Mutating a helical minibinder against a thioesterase domain-containing protein

The starting design was an 82-residue minibinder that lay with its first and third helices against strands and loops of the target, a thioesterase domain-containing protein. All structures and binding outcomes here were computed, and none came from experiment.

Target sequence, possibly one domain of the protein: MSPRARPDPVQVVKQRRDAALTALVDGVPYIRFLGIQFDRRGDELTAIMPFDEKLIGNPILPALHGGATAAFLEVTAIIGLSWNLLWSEIESGAFDAEALAGGQMPRLPRTVDFTVDYLRSGLPRDAYARARVTRAGRRYGSVHVEAWQDNRDRPFAQAQGHFVMPRKDG

Starting binder: SKEGIDEEIFQVMVHIMNMIKNGEPEAVYQAFDDAYAQLNRILASLGDSPEDQERKLDVNEVLEFLDMQEAAFRAEQARKAQ

Folding the sequences together gives this model.
Amino acid sequence: MSPRARPDPVQVVKQRRDAALTALVDGVPYIRFLGIQFDRRGDELTAIMPFDEKLIGNPILPALHGGATAAFLEVTAIIGLSWNLLWSEIESGAFDAEALAGGQMPRLPRTVDFTVDYLRSGLPRDAYARARVTRAGRRYGSVHVEAWQDNRDRPFAQAQGHFVMPRKDG
Amino acid sequence: SKEGIDEEIFQVMVHIMNMIKNGEPEAVYQAFDDAYAQLNRILASLGDSPEDQERKLDVNEVLEFLDMQEAAFRAEQARKAQ
């Protein structure tokens, strides 16, 4: 492989970022099942779980299902961690978007432990989440995630996760 | 086998985190001892090939993870004893 002599144009890098995100999200059927979307602003990802009545767990309150909330947080952590790992490949042009489109999805981090704190009831409204990667090692990753609805400063749930990172060459 | 080592790494990490959350302190310390022994056996089984050298780096990072988790667990136990 020839060494890259100069950085690629900004618009090409942005296109690669968007393609990589689409490939990661499309590669996880559970994301589609829950209706989860990702909004990218520069280097930040915001996960969005649009409200759907199937997400209700307590119909009397009503409130979002605790399991759906946990799944939303975990998906947000996994995609955020995977996105963080691919960043340098995306920037350099080494990332192969065609391999992902061809169904050769990179192996995702595997959840070792995921602890959810339910801070208040999730309401029947859209939910948003962000991941903060605290460590991305060779085989170990750690992520903190918060989910909110109307006020980013008042999350209704948060989580801490530990993950086994996929092998770089396998 | 290589796939077997990857699964052992995953199962060691899962078991340790479960024991920290749910186990009695004596059982948690035993689980750490067992995990160290298992990973050191894996490390001793690896040779000098490039692939085995990469695997040693993987196992050593998991040993670092265990050290960090045990240190945190011991600190929490000391705090509870005050």
């Amino acid at each position: 492989m020839s060494p890259r002599a100069r950085p690629d144009p900004v618009q090409v890098v942005k296109q690669r970022r968007d393609a990589a995100l689409t490939a990661l999200v499309d590669g996880v059927p559970y994301i589609r099942f829950l209706g989860i979307q990702f909004d990218r602003r520069g280097d930040e990802l915001t996960a969005i779980m649009p409200f759907d009545e199937k997400l209700i767990g307590n119909p009397i309150l009503p409130a979002l299902h605790g399991g759906a909330t946990a799944a939303f947080l975990e998906v947000t952590a996994i995609i955020g961690l995977s996105w963080n790992l691919l960043w340098s490949e995306i920037e350099s042009g080494a990332f192969d978007a065609e391999a992902l489109a061809g169904g050769q999805m990179p192996r995702l981090p595997r959840t070792v432990d995921f602890t959810v704190d339910y801070l208040r009831s999730g309401l029947p409204r859209d939910a948003y989440a962000r991941a903060r990667v605290t460590r991305a090692g060779r085989r170990y990753g750690s992520v903190h995630v918060e989910a909110w609805q109307d006020n980013r400063d008042r999350p209704f749930a948060q989580a801490q996760g530990h993950f086994v990172m996929p092998r770089k060459d396998g | 086998s290589k796939e077997g080592i990857d699964e052992e790494i995953f199962q060691v990490m899962v078991h340790i985190m479960n024991m920290i959350k749910n186990g009695e302190p004596e059982a948690v310390y035993q689980a750490f001892d067992d995990a160290y022994a298992q990973l050191n056996r894996i490390l001793a089984s690896l040779g000098d090939s490039p692939e085995d050298q990469e695997r040693k780096l993987d196992v050593n990072e998991v040993l670092e993870f265990l050290d960090m988790q045990e240190a945190a667990f011991r600190a929490e136990q000391a705090r509870k004893a005050q």

On binder helix 1, Phe10, Met13, Val14 and Met17 gathered around target Val112, flanked by salt bridges from Asp6, Glu7 and Lys21. On binder helix 3, Glu54, Asp58, Glu61 and Glu64 faced target Arg135, Arg138 and Arg139, while binder Phe65 and Met68 rested on target Tyr140. Each candidate was made from the best design so far, called the baseline, and compared with it. All mutations were in the binder.

1. F10Y changed a ring on helix 1 that lay against target Arg110, Val112 and Val164, and L57F changed a helix 3 leucine against target Arg138. The predicted binding verdict was steady, and the baseline stayed. Both new side chains kept those contacts, and binder Tyr10 added a hydrogen bond to the backbone of target Thr111. Losses elsewhere, including the salt bridge from binder Glu61 to target Arg135, may have offset that gain.

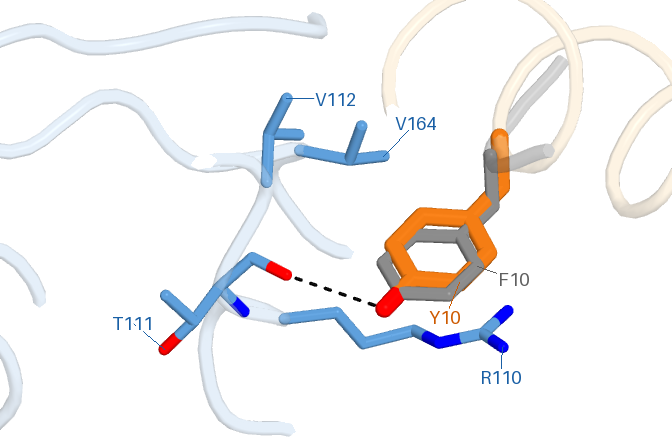
F10Y beside target Arg110, Thr111, Val112 and Val164, with the old side chain gray, the new one orange and target residues blue. Here and below, any dashes link polar atoms that lie close in one sampled model; the text goes by what most predictions agree on, which may be fewer bonds.

2. V14L, M17L and F65L put leucine at three sites. The valine had touched target Val112, the methionine target Val112, Asp113 and His162, and the phenylalanine target Tyr140. With these mutations in, predicted affinity fell, and they were dropped. The candidate could not be placed reliably on the target. Since all three sites stayed hydrophobic, side-chain shape may have mattered at one or more.

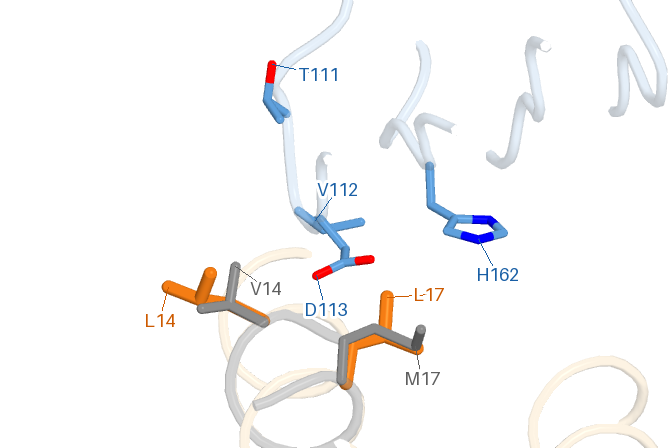
M17L and V14L near target Thr111, Val112, Asp113 and His162.

3. D6L replaced a helix 1 acid paired with target Arg139 and Arg167, and E54R replaced a helix 3 acid paired with target Arg138. Applied to the baseline, the pair was predicted to be detrimental to binding and was set aside. No dependable binding geometry emerged. Removing two negative charges and adding a positive one probably suited this arginine-rich surface poorly.

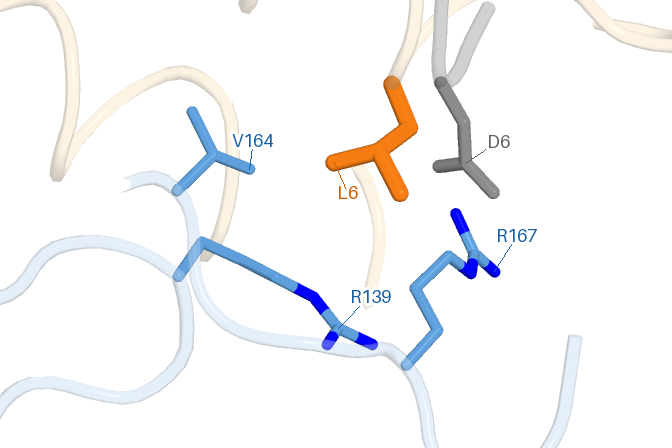
D6L with target Arg139, Val164 and Arg167.

4. F10Y, at the ring touching target Arg110, Val112 and Val164, was combined with E61D on helix 3. The glutamate had formed a salt bridge with target Arg135, lain against target Gly137, Arg138 and Tyr140, and hydrogen-bonded to the backbone of target Arg138 and Arg139. The computed verdict was improved binding, and this candidate became the baseline. Binder Tyr10 again reached the backbone of target Thr111. Binder Asp61 kept the loop contacts but lost the salt bridge, while binder Met68 gained contact with target Arg135. The added hydrogen bond and a shorter acid against the loop may both have helped, but neither mutation was tested alone.

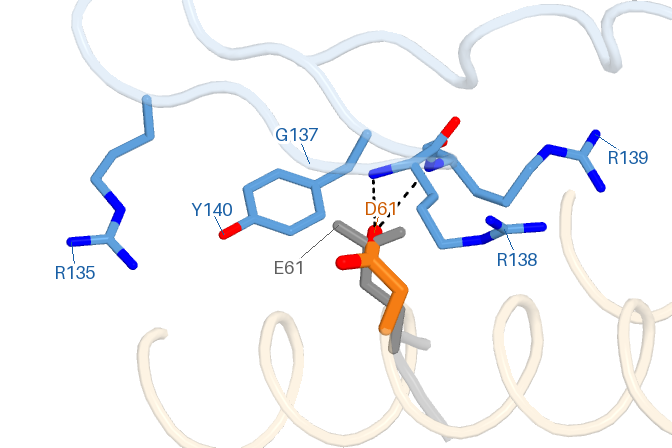
E61D among target Arg135, Gly137, Arg138, Arg139 and Tyr140.

5. K21A removed a helix 1 lysine that paired with target Asp113 and hydrogen-bonded to target Thr115. Q69L changed a helix 3 glutamine that only grazed target His162. When both went in, predicted affinity fell sharply, and neither was kept. The modelled complex was too uncertain to read. Loss of the lysine's polar contacts seemed the likelier cause, given how little the glutamine had touched.

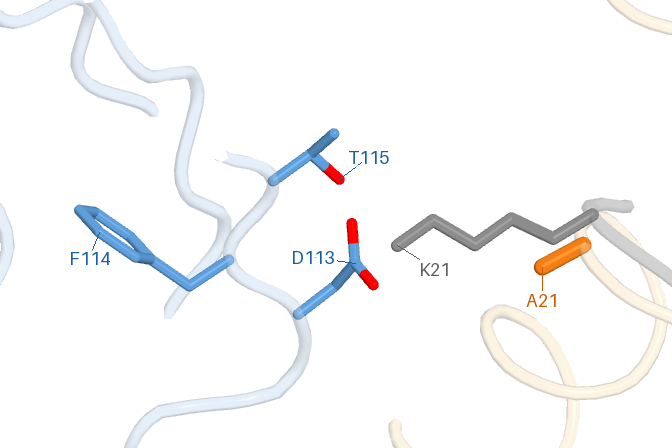
K21A opposite target Asp113, Phe114 and Thr115.

6. K2T replaced a loop lysine near the like charge of target Arg167, and D6N neutralized an aspartate paired with target Arg139. The mutations were predicted to be neutral for binding, so the baseline stood. Binder Thr2 only brushed target Arg167, and binder Asn6 made a hydrogen bond to target Arg139. That bond, together with reduced repulsion, may have made up for the lost salt bridge.

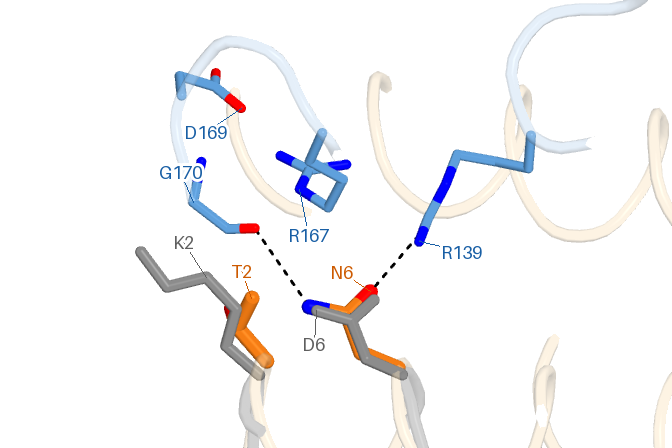
D6N and K2T with target Arg139, Arg167, Asp169 and Gly170.

7. V14N put an amide where valine had rested on target Val112, and F65Y added a hydroxyl to the ring against target Tyr140 and His162. The predicted verdict was worsened binding, and the candidate was discarded. Its position on the target was unresolved. A polar group facing a hydrophobic valine was a plausible cost, although the tyrosine could also have contributed.

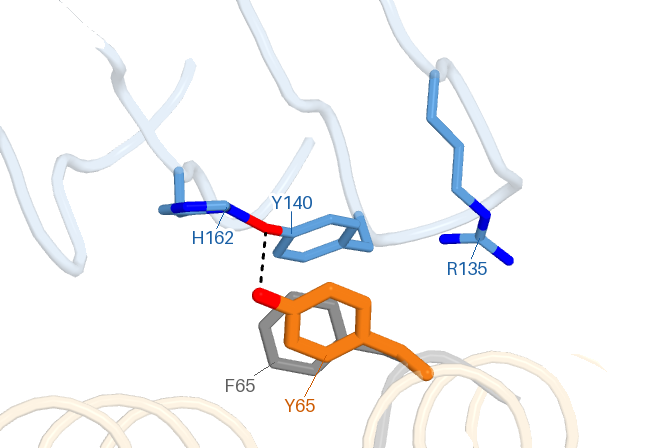
F65Y near target Arg135, Tyr140 and His162.

8. L57F, V62N and E64L all lay on helix 3. The leucine had leaned on target Arg138, the valine had made marginal contact with target Arg139, and the glutamate had paired with target Arg135. With the three in place, expected affinity dropped steeply, and the baseline was retained. There was no trustworthy complex to inspect. L57F had been tolerated in candidate 1, so suspicion fell more on the lost salt bridge or the new asparagine, which tends to be unfavorable in helices.

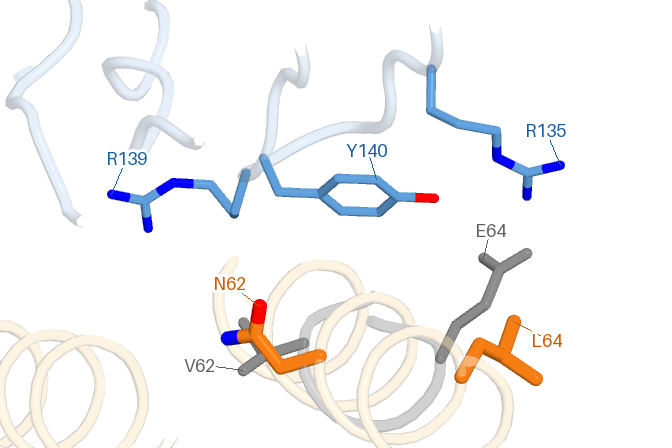
E64L and V62N, laid onto the earlier design's pose, with target Arg135, Arg139 and Tyr140.

9. D58I removed an acid shared by target Arg138, Arg139 and Arg167, E64K reversed the charge paired with target Arg135, and M68G removed a side chain lying on target Arg135 and Tyr140. This set was predicted to be strongly detrimental to binding and was not carried forward. No reliable arrangement was found. Lost charge pairing, lost packing and a flexible glycine within helix 3 could each have contributed.

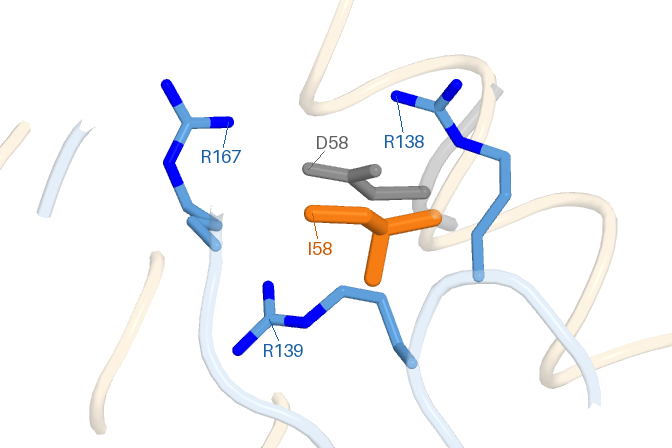
D58I, overlaid on the earlier design's pose, beside target Arg138, Arg139 and Arg167.

10. K21R altered the lysine that met target Asp113 and Thr115, and D61M replaced the aspartate bonded to the backbone of target Arg138 and Arg139. The computed verdict was much worse binding, leaving the baseline unchanged. New contacts could not be assigned. Methionine lacks the carboxylate that made those backbone hydrogen bonds, which offered one explanation, but a cost from the bulkier arginine could not be excluded.

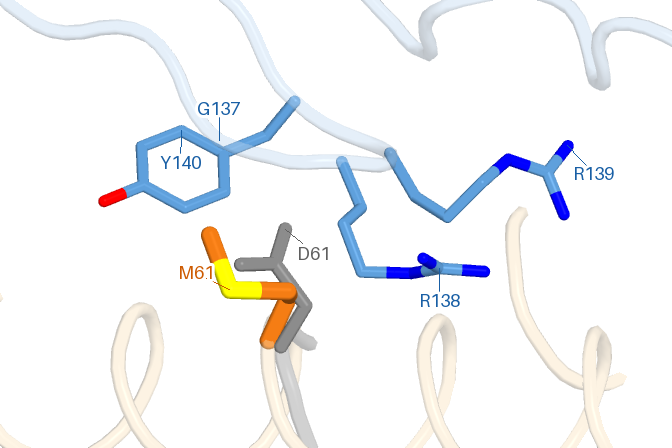
D61M, placed on the earlier design's pose, with target Gly137, Arg138, Arg139 and Tyr140.

11. K21E reversed the charge of the lysine at target Asp113 and Thr115, and F65Y changed the ring against target Tyr140 and His162. When the pair was introduced, modelled affinity fell, and it was not adopted. Binder Glu21 now sat near the like charge of target Asp113. Binder Tyr65 stayed on target Tyr140 and hydrogen-bonded to target His162, while binder Met68 lost contact with target Tyr140. Repulsion and lost packing probably outweighed any benefit from the new bond.

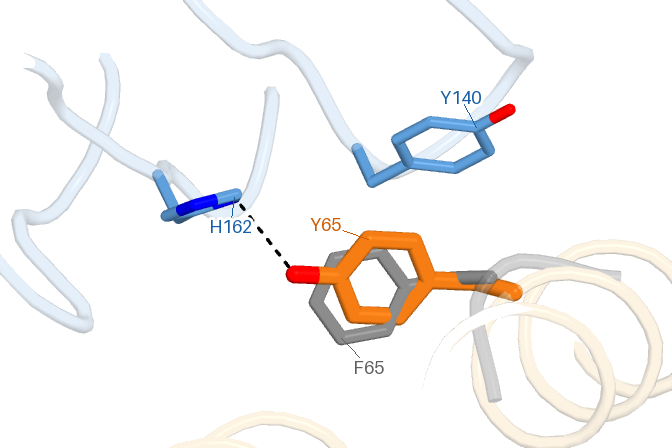
F65Y with target Tyr140 and His162.

12. K21R, again at the partner of target Asp113 and Thr115, came with D58P, at the acid that paired with target Arg138, Arg139 and Arg167. Together they were predicted to be highly detrimental to binding, and both were dropped. The binder had no well-defined placement. Proline removed the charge and may have distorted helix 3, though its effect was not separated from that of K21R.

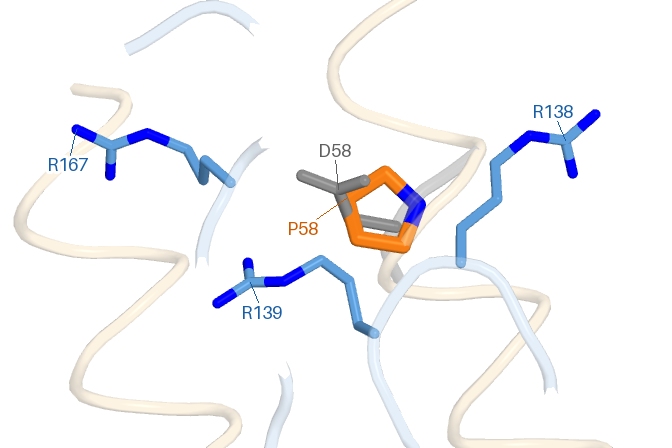
D58P facing target Arg138, Arg139 and Arg167.

13. V14L enlarged the side chain on target Val112, and D61E restored the longer acid against target Gly137 through Tyr140. The verdict on predicted binding was steady, so the baseline remained. Binder Leu14 still touched target Val112, and binder Glu61 kept both backbone hydrogen bonds. Other contacts shifted: binder Met13 moved from target Val112 to Tyr140, and binder Tyr10 lost its bond to target Thr111. Either acid appeared workable at binder position 61, which cautioned against crediting E61D alone for candidate 4.

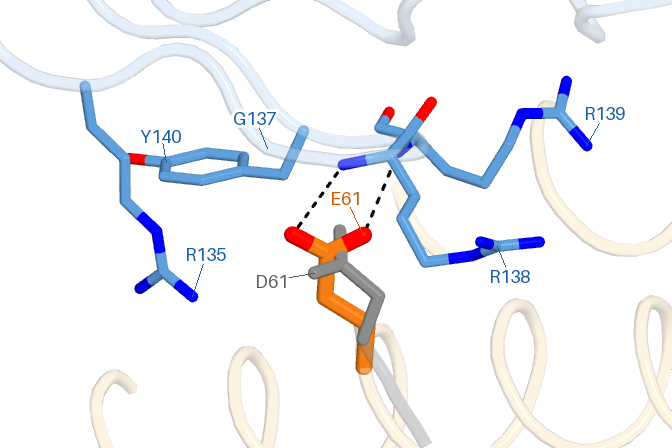
D61E beside target Arg135, Gly137, Arg138, Arg139 and Tyr140.

14. M13V shortened a helix 1 side chain lying on target Val112 and Val164. R55Y replaced a helix 3 arginine that pressed against target Arg167 and was close to target Arg139, both also positive. With these mutations in, predicted affinity rose, and the candidate became the baseline. Binder Val13 touched target Tyr140, and binder Tyr55 kept the contact with target Arg167. Binder Asp6 switched from target Arg139 to Arg167, binder Asp58 lost its salt bridge to target Arg139, and binder Asp61 gained one to target Arg135. Keeping the packing while removing repulsion was a likely benefit, but the valine's share was unknown.

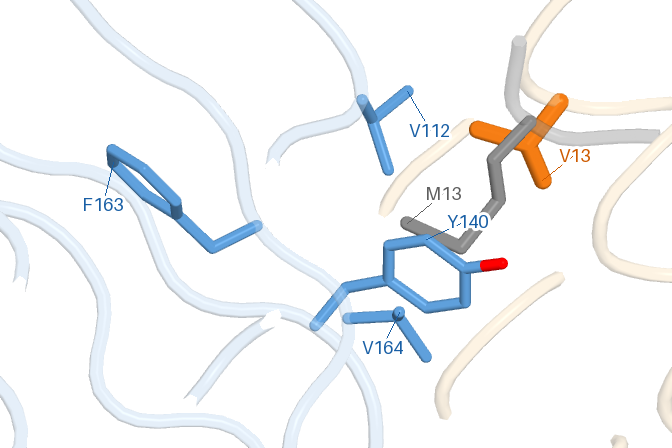
M13V near target Val112, Tyr140, Phe163 and Val164.

15. K2G changed a loop lysine that by then had no consistent target contact. Y10I replaced the ring that lay on target Arg110, Val112 and Val164 and bonded to the backbone of target Thr111. Applied to the baseline, the pair was predicted to be severely detrimental to binding and was rejected. Binder Ile10 reached only target Val164, and binder Gly2 made no lasting contact. Losing the ring's broad surface and its hydrogen bond was the probable cause.

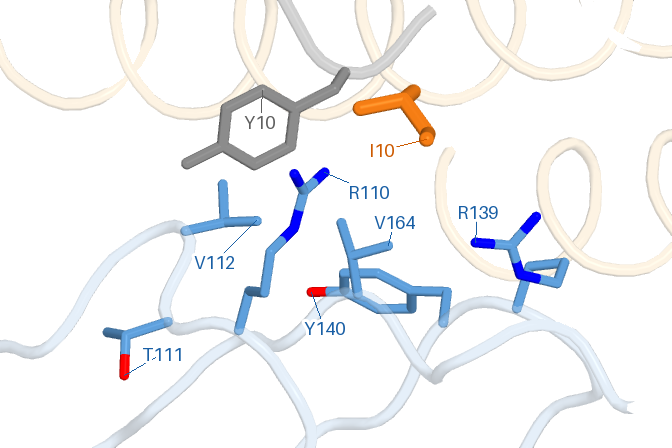
Y10I among target Arg110, Thr111, Val112, Arg139, Tyr140 and Val164.

16. L57Y, D58E and V62I enlarged three helix 3 side chains. The leucine had touched target Arg138, the aspartate had paired with target Arg138 and Arg167 while resting on target Arg139, and the valine had touched target Tyr140. The modelled verdict was greatly worsened binding, and the baseline held. The complex was too poorly defined to explain why, although added bulk may have crowded the target's loop.

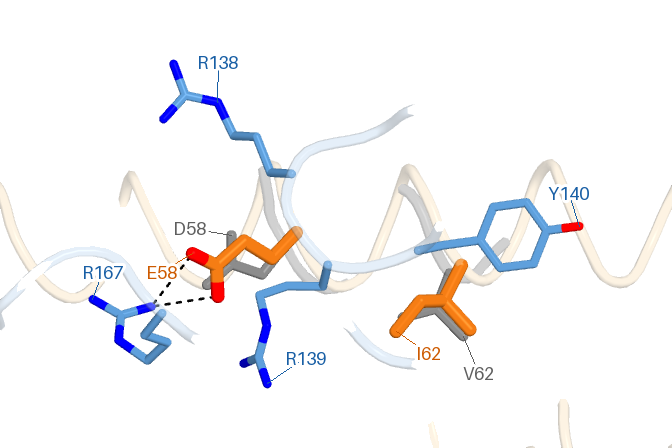
D58E and V62I with target Arg138, Arg139, Tyr140 and Arg167.

17. I9L changed a helix 1 residue that skimmed target Tyr140, M17R replaced the methionine on target Asp113 and His162, and Y36R changed a helix 2 residue with no persistent target contact. When all three went in, predicted affinity rose, and they were carried forward. Binder Arg17 lay against target Val112, Asp113 and His162, forming a salt bridge with the aspartate and a hydrogen bond with the histidine. Binder Leu9 only grazed target Arg139, and binder Arg36 found no regular partner. Binder Tyr10 lost contact with target Val112, and binder Lys21 lost its bond to target Thr115. The new polar contacts made M17R the likeliest contributor, though it was not isolated.

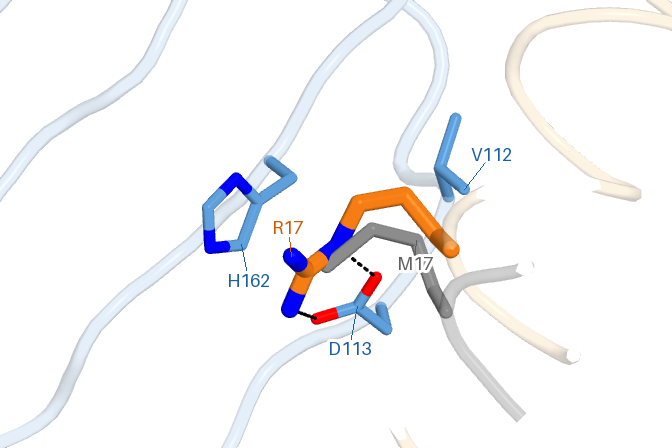
M17R with target Val112, Asp113 and His162.

Candidate 17 was the best design overall and was predicted to bind far better than the start. It carried I9L, F10Y, M13V, M17R, Y36R, R55Y and E61D.

Final binder: SKEGIDEELYQVVVHIRNMIKNGEPEAVYQAFDDARAQLNRILASLGDSPEDQEYKLDVNDVLEFLDMQEAAFRAEQARKAQ

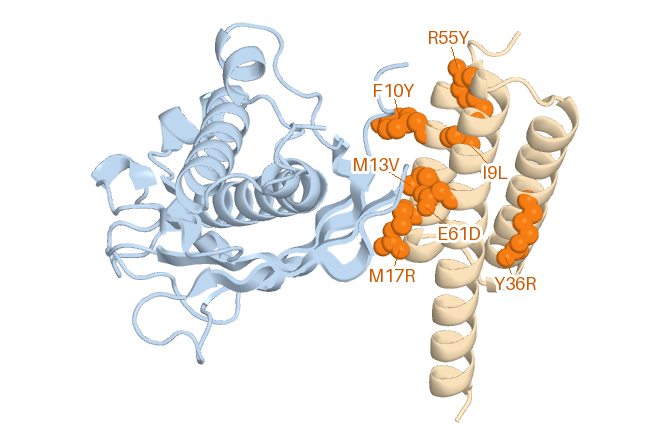
The whole final complex, with the target pale blue, the binder pale orange and side chains that differ from the start as orange spheres.

On binder helix 1, the predictions favored an aromatic ring at position 10, against target Arg110 and Val164, and hydrophobic side chains at 13 and 14, over target Val112. Further along that helix, they favored arginine at 17 and lysine at 21, facing target Asp113. On binder helix 3, they favored acids at 54, 58, 61 and 64 to meet the target's arginines, helped by an acidic or polar residue at binder position 6. In the final model, binder Asp58 paired with three target arginines, and binder Asp61 held the backbone of the target's loop. Uncharged binder Tyr55 lay on target Arg167, Leu57 on target Arg138, Phe65 on target Tyr140 and Met68 on target Arg135.

The predictions disfavored candidates that lost the ring at binder position 10, put a polar residue at 14, replaced the lysine at 21, stripped acids from helix 3, or put proline, glycine or several larger side chains into that helix. Because mutations always came in groups, these preferences remained inferences. Overall, the predictions favored a hydrophobic patch over the target's valines, positive charge toward its Asp113, and negative charge toward its arginine cluster.